A site rich in lysine and arginine poses a chemical problem: a binder has to accommodate closely spaced positive charges as well as the nonpolar groups between them. Here that surface is formed by strands and loops of an IrrE N-terminal-like domain-containing protein, and the binder is an antibody Fv.

Target sequence: MNTSSYKPRQITIGGQKYRIVYKKDLDDFGNLDVDKKIITIRENLNNKDRLDTLLHEAFHACLALSGLSYLIDDENKEEALVRAFDSLLLPVIKRELRKPYF

Starting Fv: VH: QVQLVQSGAEVKKPGASVKVSCKASGYTFTDYFMHWVRQAPGQGLEWMGEIFPGTGTTNYNEKFNTRVTMTRDTSTSTVYMELSSLRSEDTAVYYCVLDASDSDYYYERYWGQGTTVTVSS VL: DIQLTQSPSFLSASVGDRVTITCSASTSVDYLEWYQQKPGKAPKLLIYTTSNLQSGVPSRFSGSGSGTEFTLTISSLQPEDFATYYCHQESSNSATFGQGTKLEIK

Backbone model:
């Protein structure tokens, strides 16, 4: 029994509902269908990898909603940008959210 | 005009299986989640699971995970819910429910007419 | 699973009364829905995203709340409002319904 598991079924990004589905045999940790607003995440990820994957796909959604994906117009360049956020900004956000700002 | 038309009432014995169908029309079948919800006589509503018809991906309530299977046929715009190893407590009305919501400001839910499944010896 | 507990389970009220039904979640929930169900009918969505009124639902219905505590309010009860009311969440894990609140004529 995994009582500590948190598996969101949806999130809102820019006022738009993104549904989250979990798939056992997914080759990557996750993907985003921009047109259908579906985030797919590999079923058996631990909580950290699930969250990191969700935020990775959410950054792609932000780029799509803002029109920046269209301006970048290169899947590899977009992925490089999102991975930079994953490796540089996300750790800062996680550390600061553990502090009692609230 | 969104319509969800479910298959007819079923009477089953304990240990059998039941497969309820839900034929959808009036929207793009592959774009939206379909849920299954049941209601035992005199009882509340119980979510059983969901399917995304575009990919066939499912998410089941843990209570039913070993007994429920949801599938779809995109050529007929029909979803199916199969519940196996039936018990008397599975007697209920079973609903398909379309989730046509895609933002904080666009929420549409459409319910099928319900399918009564009776499990008795 | 996130448990939703409604209070009260049963409520008797008169036409014109102000009625409040509460829904408590076992853990924090981002969004909550409210449904109305009349005997022999499928449920009808009243409130989505905690406080948004569904199209065609009278303005006497309102929803509020956040975190683990949510309310449905009927400002002036009408004869057609006697029904069973359910709260519902689908934010995380499995979707769940509250046990229901039956609202009857006093």

Numbering is sequential along each chain, and residues without a VH or VL label belong to the target. Initially, VH D31, VH E50, VH D99 and VL E90 pair with the target's basic residues, while VH F33 and VH F52 lie against its side chains. All structures and effects on binding are computed, not measured. Each design is made from the running best and compared with it.

## Design 1: VH S103I

VH S103I, in CDR-H3, is predicted to weaken binding and is dropped. The serine only grazes target G15 and K17, and the variant cannot be placed reliably. A bulky, branched side chain may suit this loop poorly.

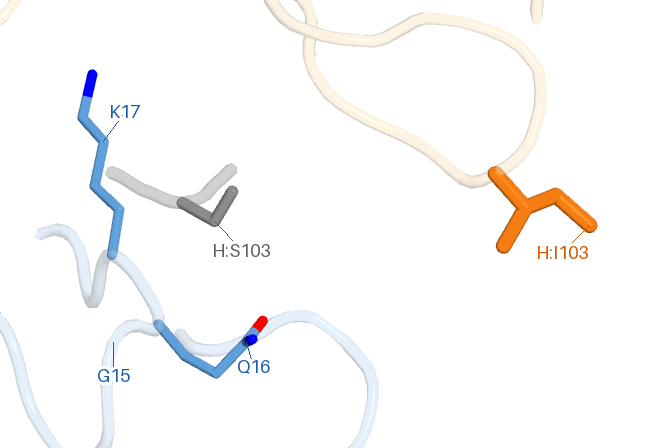
VH S103I overlaid on the earlier pose near target G15, Q16 and K17, with the old side chain gray, the new orange and target residues blue. Throughout, dashed lines are the polar contacts of just the one model drawn; only those that persist from model to model count as bonds in the text.

## Design 2: VH F52L and VH N59L

The CDR-H2 pair VH F52L and VH N59L comes out far behind in the prediction. The phenylalanine rests against target K36 and I38, while the asparagine skims R9. No dependable pose emerges afterward; losing the ring may matter, but neither substitution is isolated.

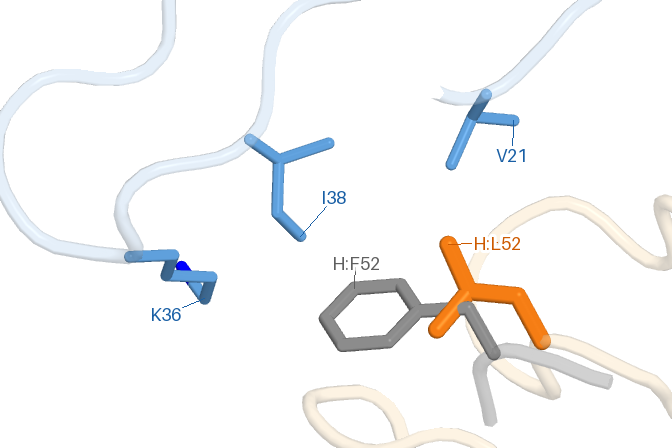
VH F52L beside target V21, K36 and I38.

## Design 3: VH T55V and VL E90D

With VH T55V in CDR-H2 and VL E90D in CDR-L3, the modelled interaction gets stronger, and both enter the running best. Valine packs against target K23, where threonine had no lasting contact. The glutamate paired with K17; the shorter aspartate pairs with both R9 and K17, and the backbone hydrogen bond moves from R9 to Q10.

The pose also shifts, adding contacts around R9 while losing those to Y6 and K7 and the salt bridge between VH D99 and R19. Either substitution could be responsible for the gain.

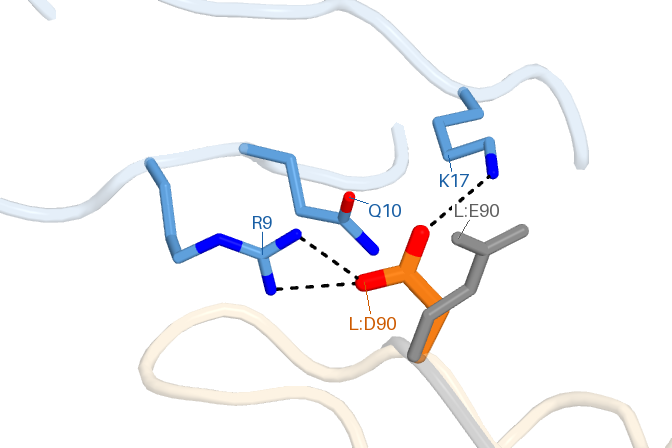
VL E90D near target R9, Q10 and K17, with the old binder overlaid on the new pose.

## Design 4: VL S94T

The predicted effect of VL S94T, in CDR-L3, is negative. Serine's backbone hydrogen bond with target R9 gives way to a glancing contact, perhaps because the added methyl disturbs the loop. A new hydrogen bond between VL Y31 and Q10 apparently does not compensate.

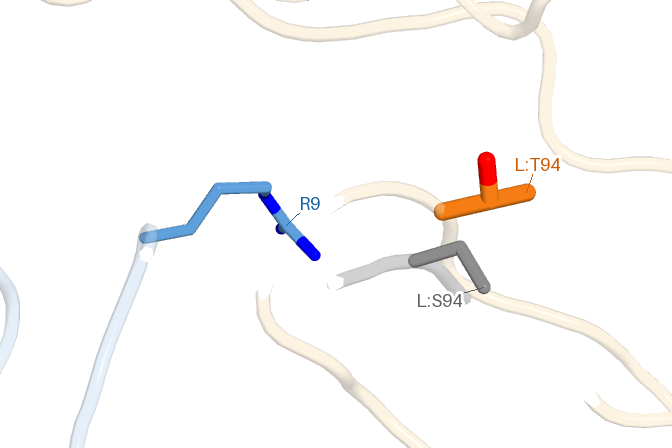
VL S94T beside target R9.

## Design 5: VH V55T and VH R109G

Combining the reversion VH V55T with VH R109G in CDR-H3 is predicted to impair binding. Packing against target K23 disappears, although removing the arginine relieves a like-charge approach to K17 and VH D99 regains R19. Lost packing or glycine's flexibility may outweigh that relief.

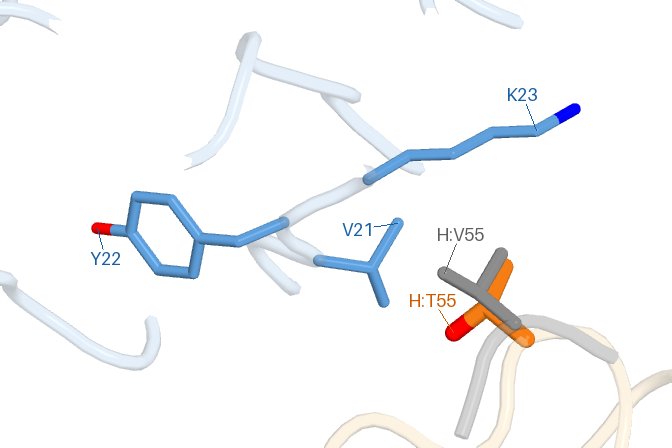
VH V55T beside target V21, Y22 and K23.

## Design 6: VL D90P and VL S92N

VL D90P and VL S92N, both in CDR-L3, make the modelled interaction much weaker, leaving no trustworthy pose. Proline cannot reproduce the aspartate's salt bridges to target R9 and K17. It might also distort the backbone through which VL S92 bonds to R9, though the asparagine could contribute too.

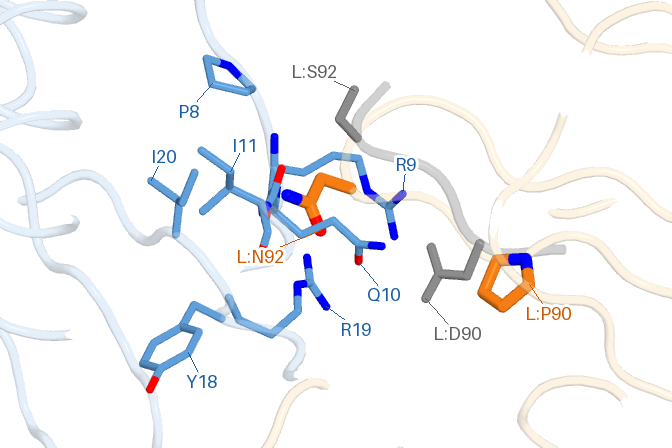
VL D90P and VL S92N overlaid on the earlier pose near target R9, Q10 and R19.

## Design 7: VH F33Y

VH F33Y, in CDR-H1, is predicted to weaken binding greatly. The phenylalanine lies against target R19 and V21, and adding one hydroxyl leaves the Fv without a reliable placement. This suggests a snug fit with little room for a polar group at the ring's tip.

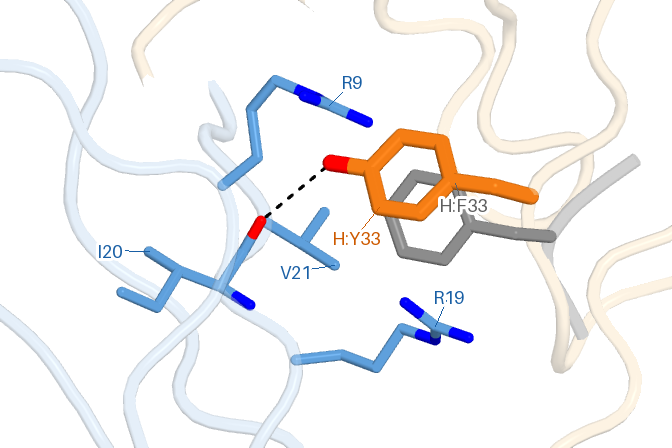
VH F33Y beside target R9, R19, I20 and V21.

## Design 8: VH F52M and VL N93T

VH F52M with VL N93T, in CDR-L3, comes out behind in the prediction. The phenylalanine now touches target V21 and I38; methionine keeps only V21, and VH D31 stops packing against K36. Either residue at VL 93 merely brushes R9, so the lost ring is the likelier cause, though unproven.

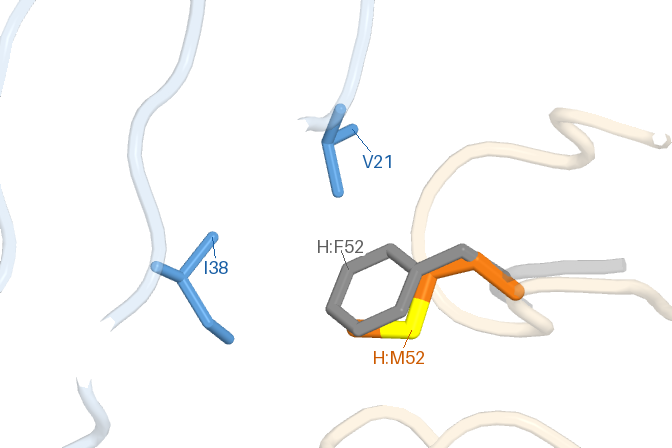
VH F52M beside target V21 and I38.

## Design 9: VH E50K and VL S92V

For VH E50K in CDR-H2 plus VL S92V, the predicted effect is strongly negative. The glutamate bridges target R9 and R19, and the serine shares a backbone hydrogen bond with R9. The variant's pose is uncertain, but placing lysine between two arginines plausibly turns attraction into repulsion. Valine's share is unknown.

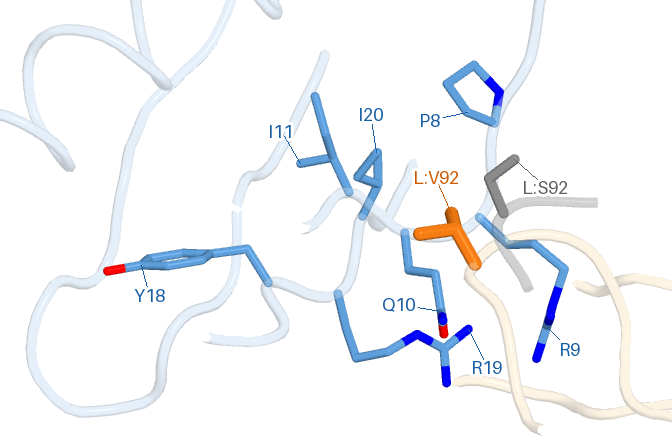
VL S92V overlaid on the earlier pose near target P8, R9 and Q10.

## Design 10: VL N93R

VL N93R leaves predicted binding about the same and is not kept. Asparagine grazes target R9, and arginine extends just as lightly to S4 and S5. This position seems peripheral enough to tolerate a positive charge.

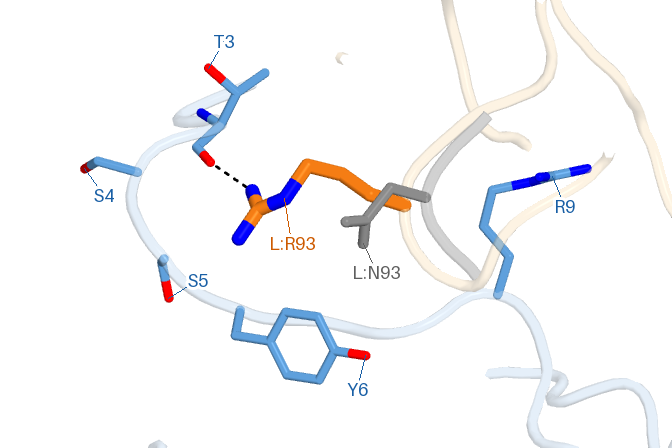
VL N93R near target S4, S5 and R9.

## Design 11: VH Y107A and VH E108L

Together, VH Y107A and VH E108L in CDR-H3 are predicted to improve binding, and both are carried forward. Neither position holds a target contact before or after. However, VH Y106 now packs against R19 and hydrogen-bonds to the K36 backbone, VH D99 regains R19, and VH R109 no longer crowds K17. The pair probably acts by reshaping the loop.

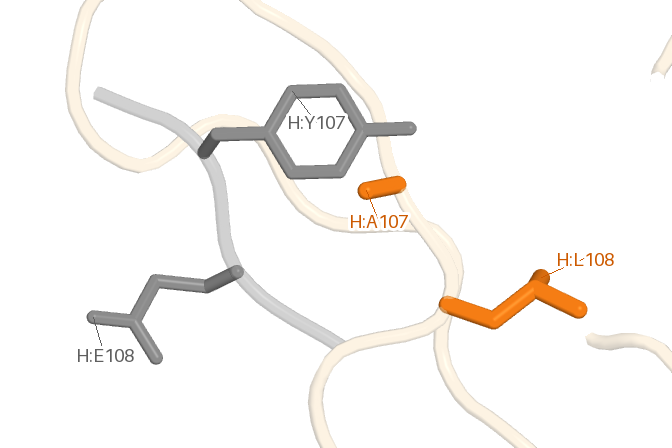
VH Y107A and VH E108L, with the old binder overlaid on the new pose and no target residue close enough to draw.

## Design 12: VH F33D and VH F52Y

With VH F33D and VH F52Y, the modelled interaction gets far weaker, and no credible pose remains. The two phenylalanines cover target R19, V21 and I38. Making both positions more polar probably spoils that packing, even though an acid near R19 looks attractive.

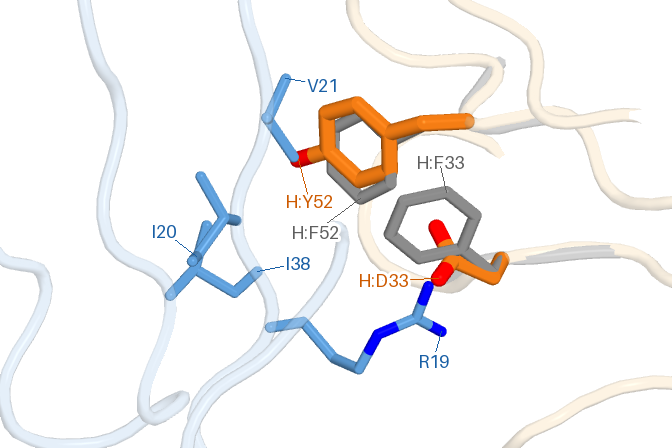
VH F33D and VH F52Y overlaid on the earlier pose near target R19, V21 and I38.

## Design 13: VL Y31T and VL S94Q

VL Y31T in CDR-L1 with VL S94Q comes out roughly level in the prediction, so the running best stands. The tyrosine's packing against target G15 is lost, while VL 94 stays in faint contact with R9. Neither side chain appears essential, unless their effects cancel.

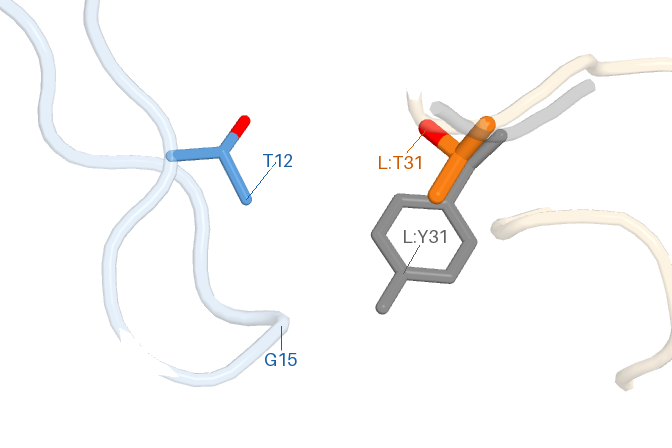
VL Y31T near target T12 and G15.

## Design 14: VH R109A

VH R109A is predicted to strengthen binding and joins the running best. Neither residue touches the target steadily, but VH Y106 gains a backbone hydrogen bond with K17. Removing a positive charge near a basic surface may help, or the loop may settle better. Glycine also removed that charge in design 5, but with more flexibility, different neighbours and a second substitution.

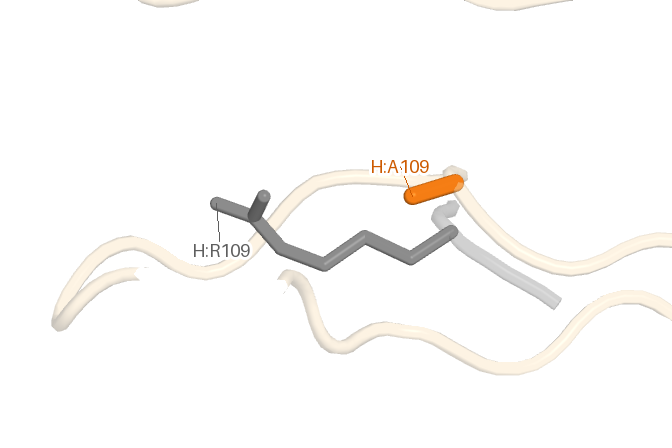
VH R109A, with no target residue close enough to draw.

## Design 15: VH D31E and VL D90E

Lengthening two acids, through VH D31E in CDR-H1 and VL D90E, is predicted to impair binding severely. VH E31 retains the salt bridge to target K36 but loses the packing, while VL E90 keeps the aspartate's partners. The pose shifts, and VH T57 loses its hydrogen bond to the Y22 backbone. These modest changes hardly explain so large a setback.

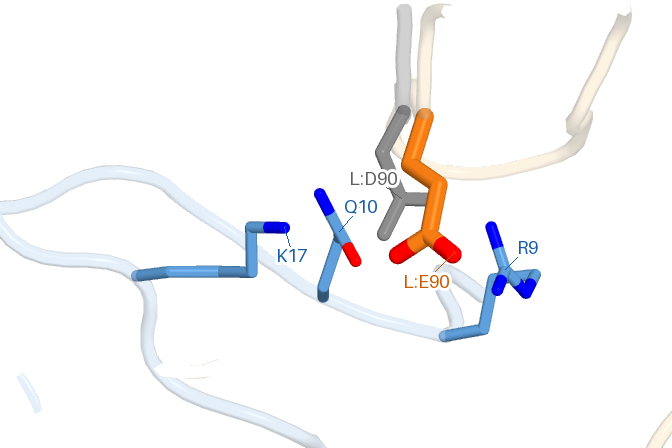
VL D90E beside target R9, Q10 and K17.

## Design 16: VL D90E

Alone, VL D90E comes out far behind in the prediction. Glutamate keeps the salt bridge to target R9 but loses K17 and the backbone hydrogen bond with Q10. Since the charge is unchanged, side-chain length appears to be what matters.

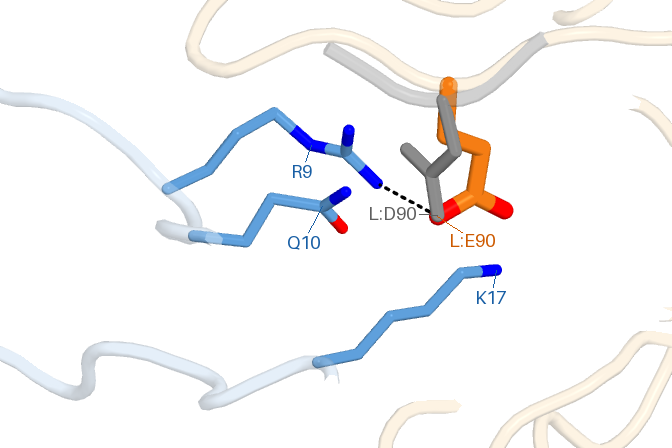
VL D90E with target R9, Q10 and K17.

## Design 17: VH V55T and VL D90E

The reversions VH V55T and VL D90E have a strongly negative predicted effect. Threonine keeps target K23 but trades V21 packing for a hydrogen bond to the Y22 backbone. Glutamate retains the aspartate's partners, while R9 loses VH N59 and gains a bond with VL S94. All three designs restoring this glutamate fare badly, even with its salt bridges intact, suggesting a geometric cost that the contacts do not reveal.

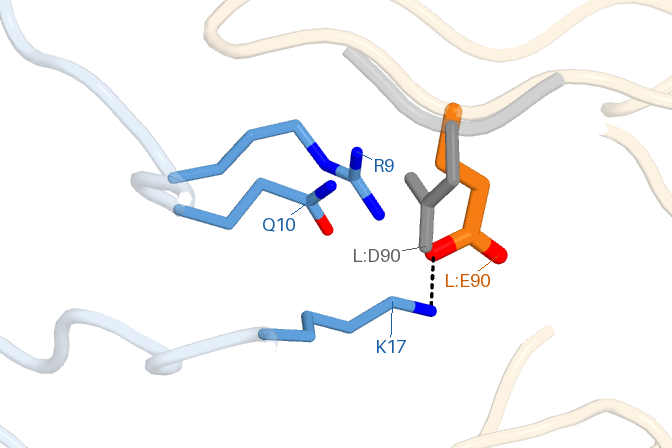
VL D90E near target R9, Q10 and K17.

## What the predictions favor

Design 14 is the overall best, far ahead of the start in the prediction and with a confidently modelled interface. It carries VH T55V, VH Y107A, VH E108L, VH R109A and VL E90D.

Final Fv: VH: QVQLVQSGAEVKKPGASVKVSCKASGYTFTDYFMHWVRQAPGQGLEWMGEIFPGVGTTNYNEKFNTRVTMTRDTSTSTVYMELSSLRSEDTAVYYCVLDASDSDYYALAYWGQGTTVTVSS VL: DIQLTQSPSFLSASVGDRVTITCSASTSVDYLEWYQQKPGKAPKLLIYTTSNLQSGVPSRFSGSGSGTEFTLTISSLQPEDFATYYCHQDSSNSATFGQGTKLEIK

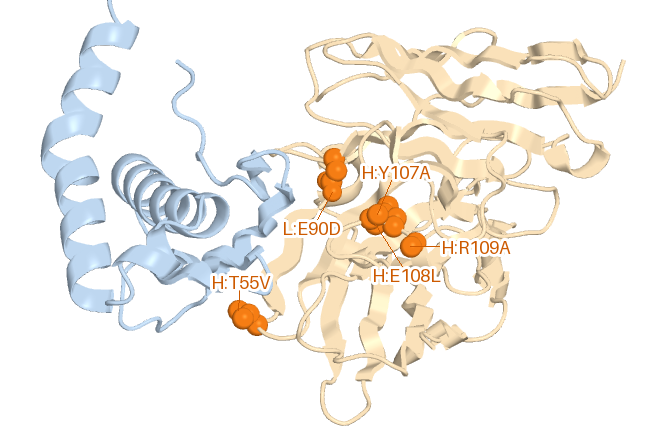
The final complex, with the target pale blue, the binder pale orange and side chains that differ from the start as orange spheres.

The predictions favor well-placed acids against the target's basic residues: VL D90 with R9 and K17, VH E50 with R9 and R19, VH D99 with R19, and VH D31 with K36. At VL 90, they clearly prefer aspartate.

Around target V21, they favor nonpolar packing from VH F33, VH F52 and VH V55, although only VH 33 is tested alone. In CDR-H3, they favor alanine at VH 109 and the pair VH A107 and VH L108, which seem to help VH Y106 reach K17, R19 and K36. VL 93 appears comparatively permissive.

The changes to avoid are a longer acid at VL 90, a more polar side chain at VH 33, isoleucine at VH 103 and threonine at VL 94. Paired substitutions also argue against proline at VL 90, a positive charge at VH 50 and replacing the phenylalanine at VH 52.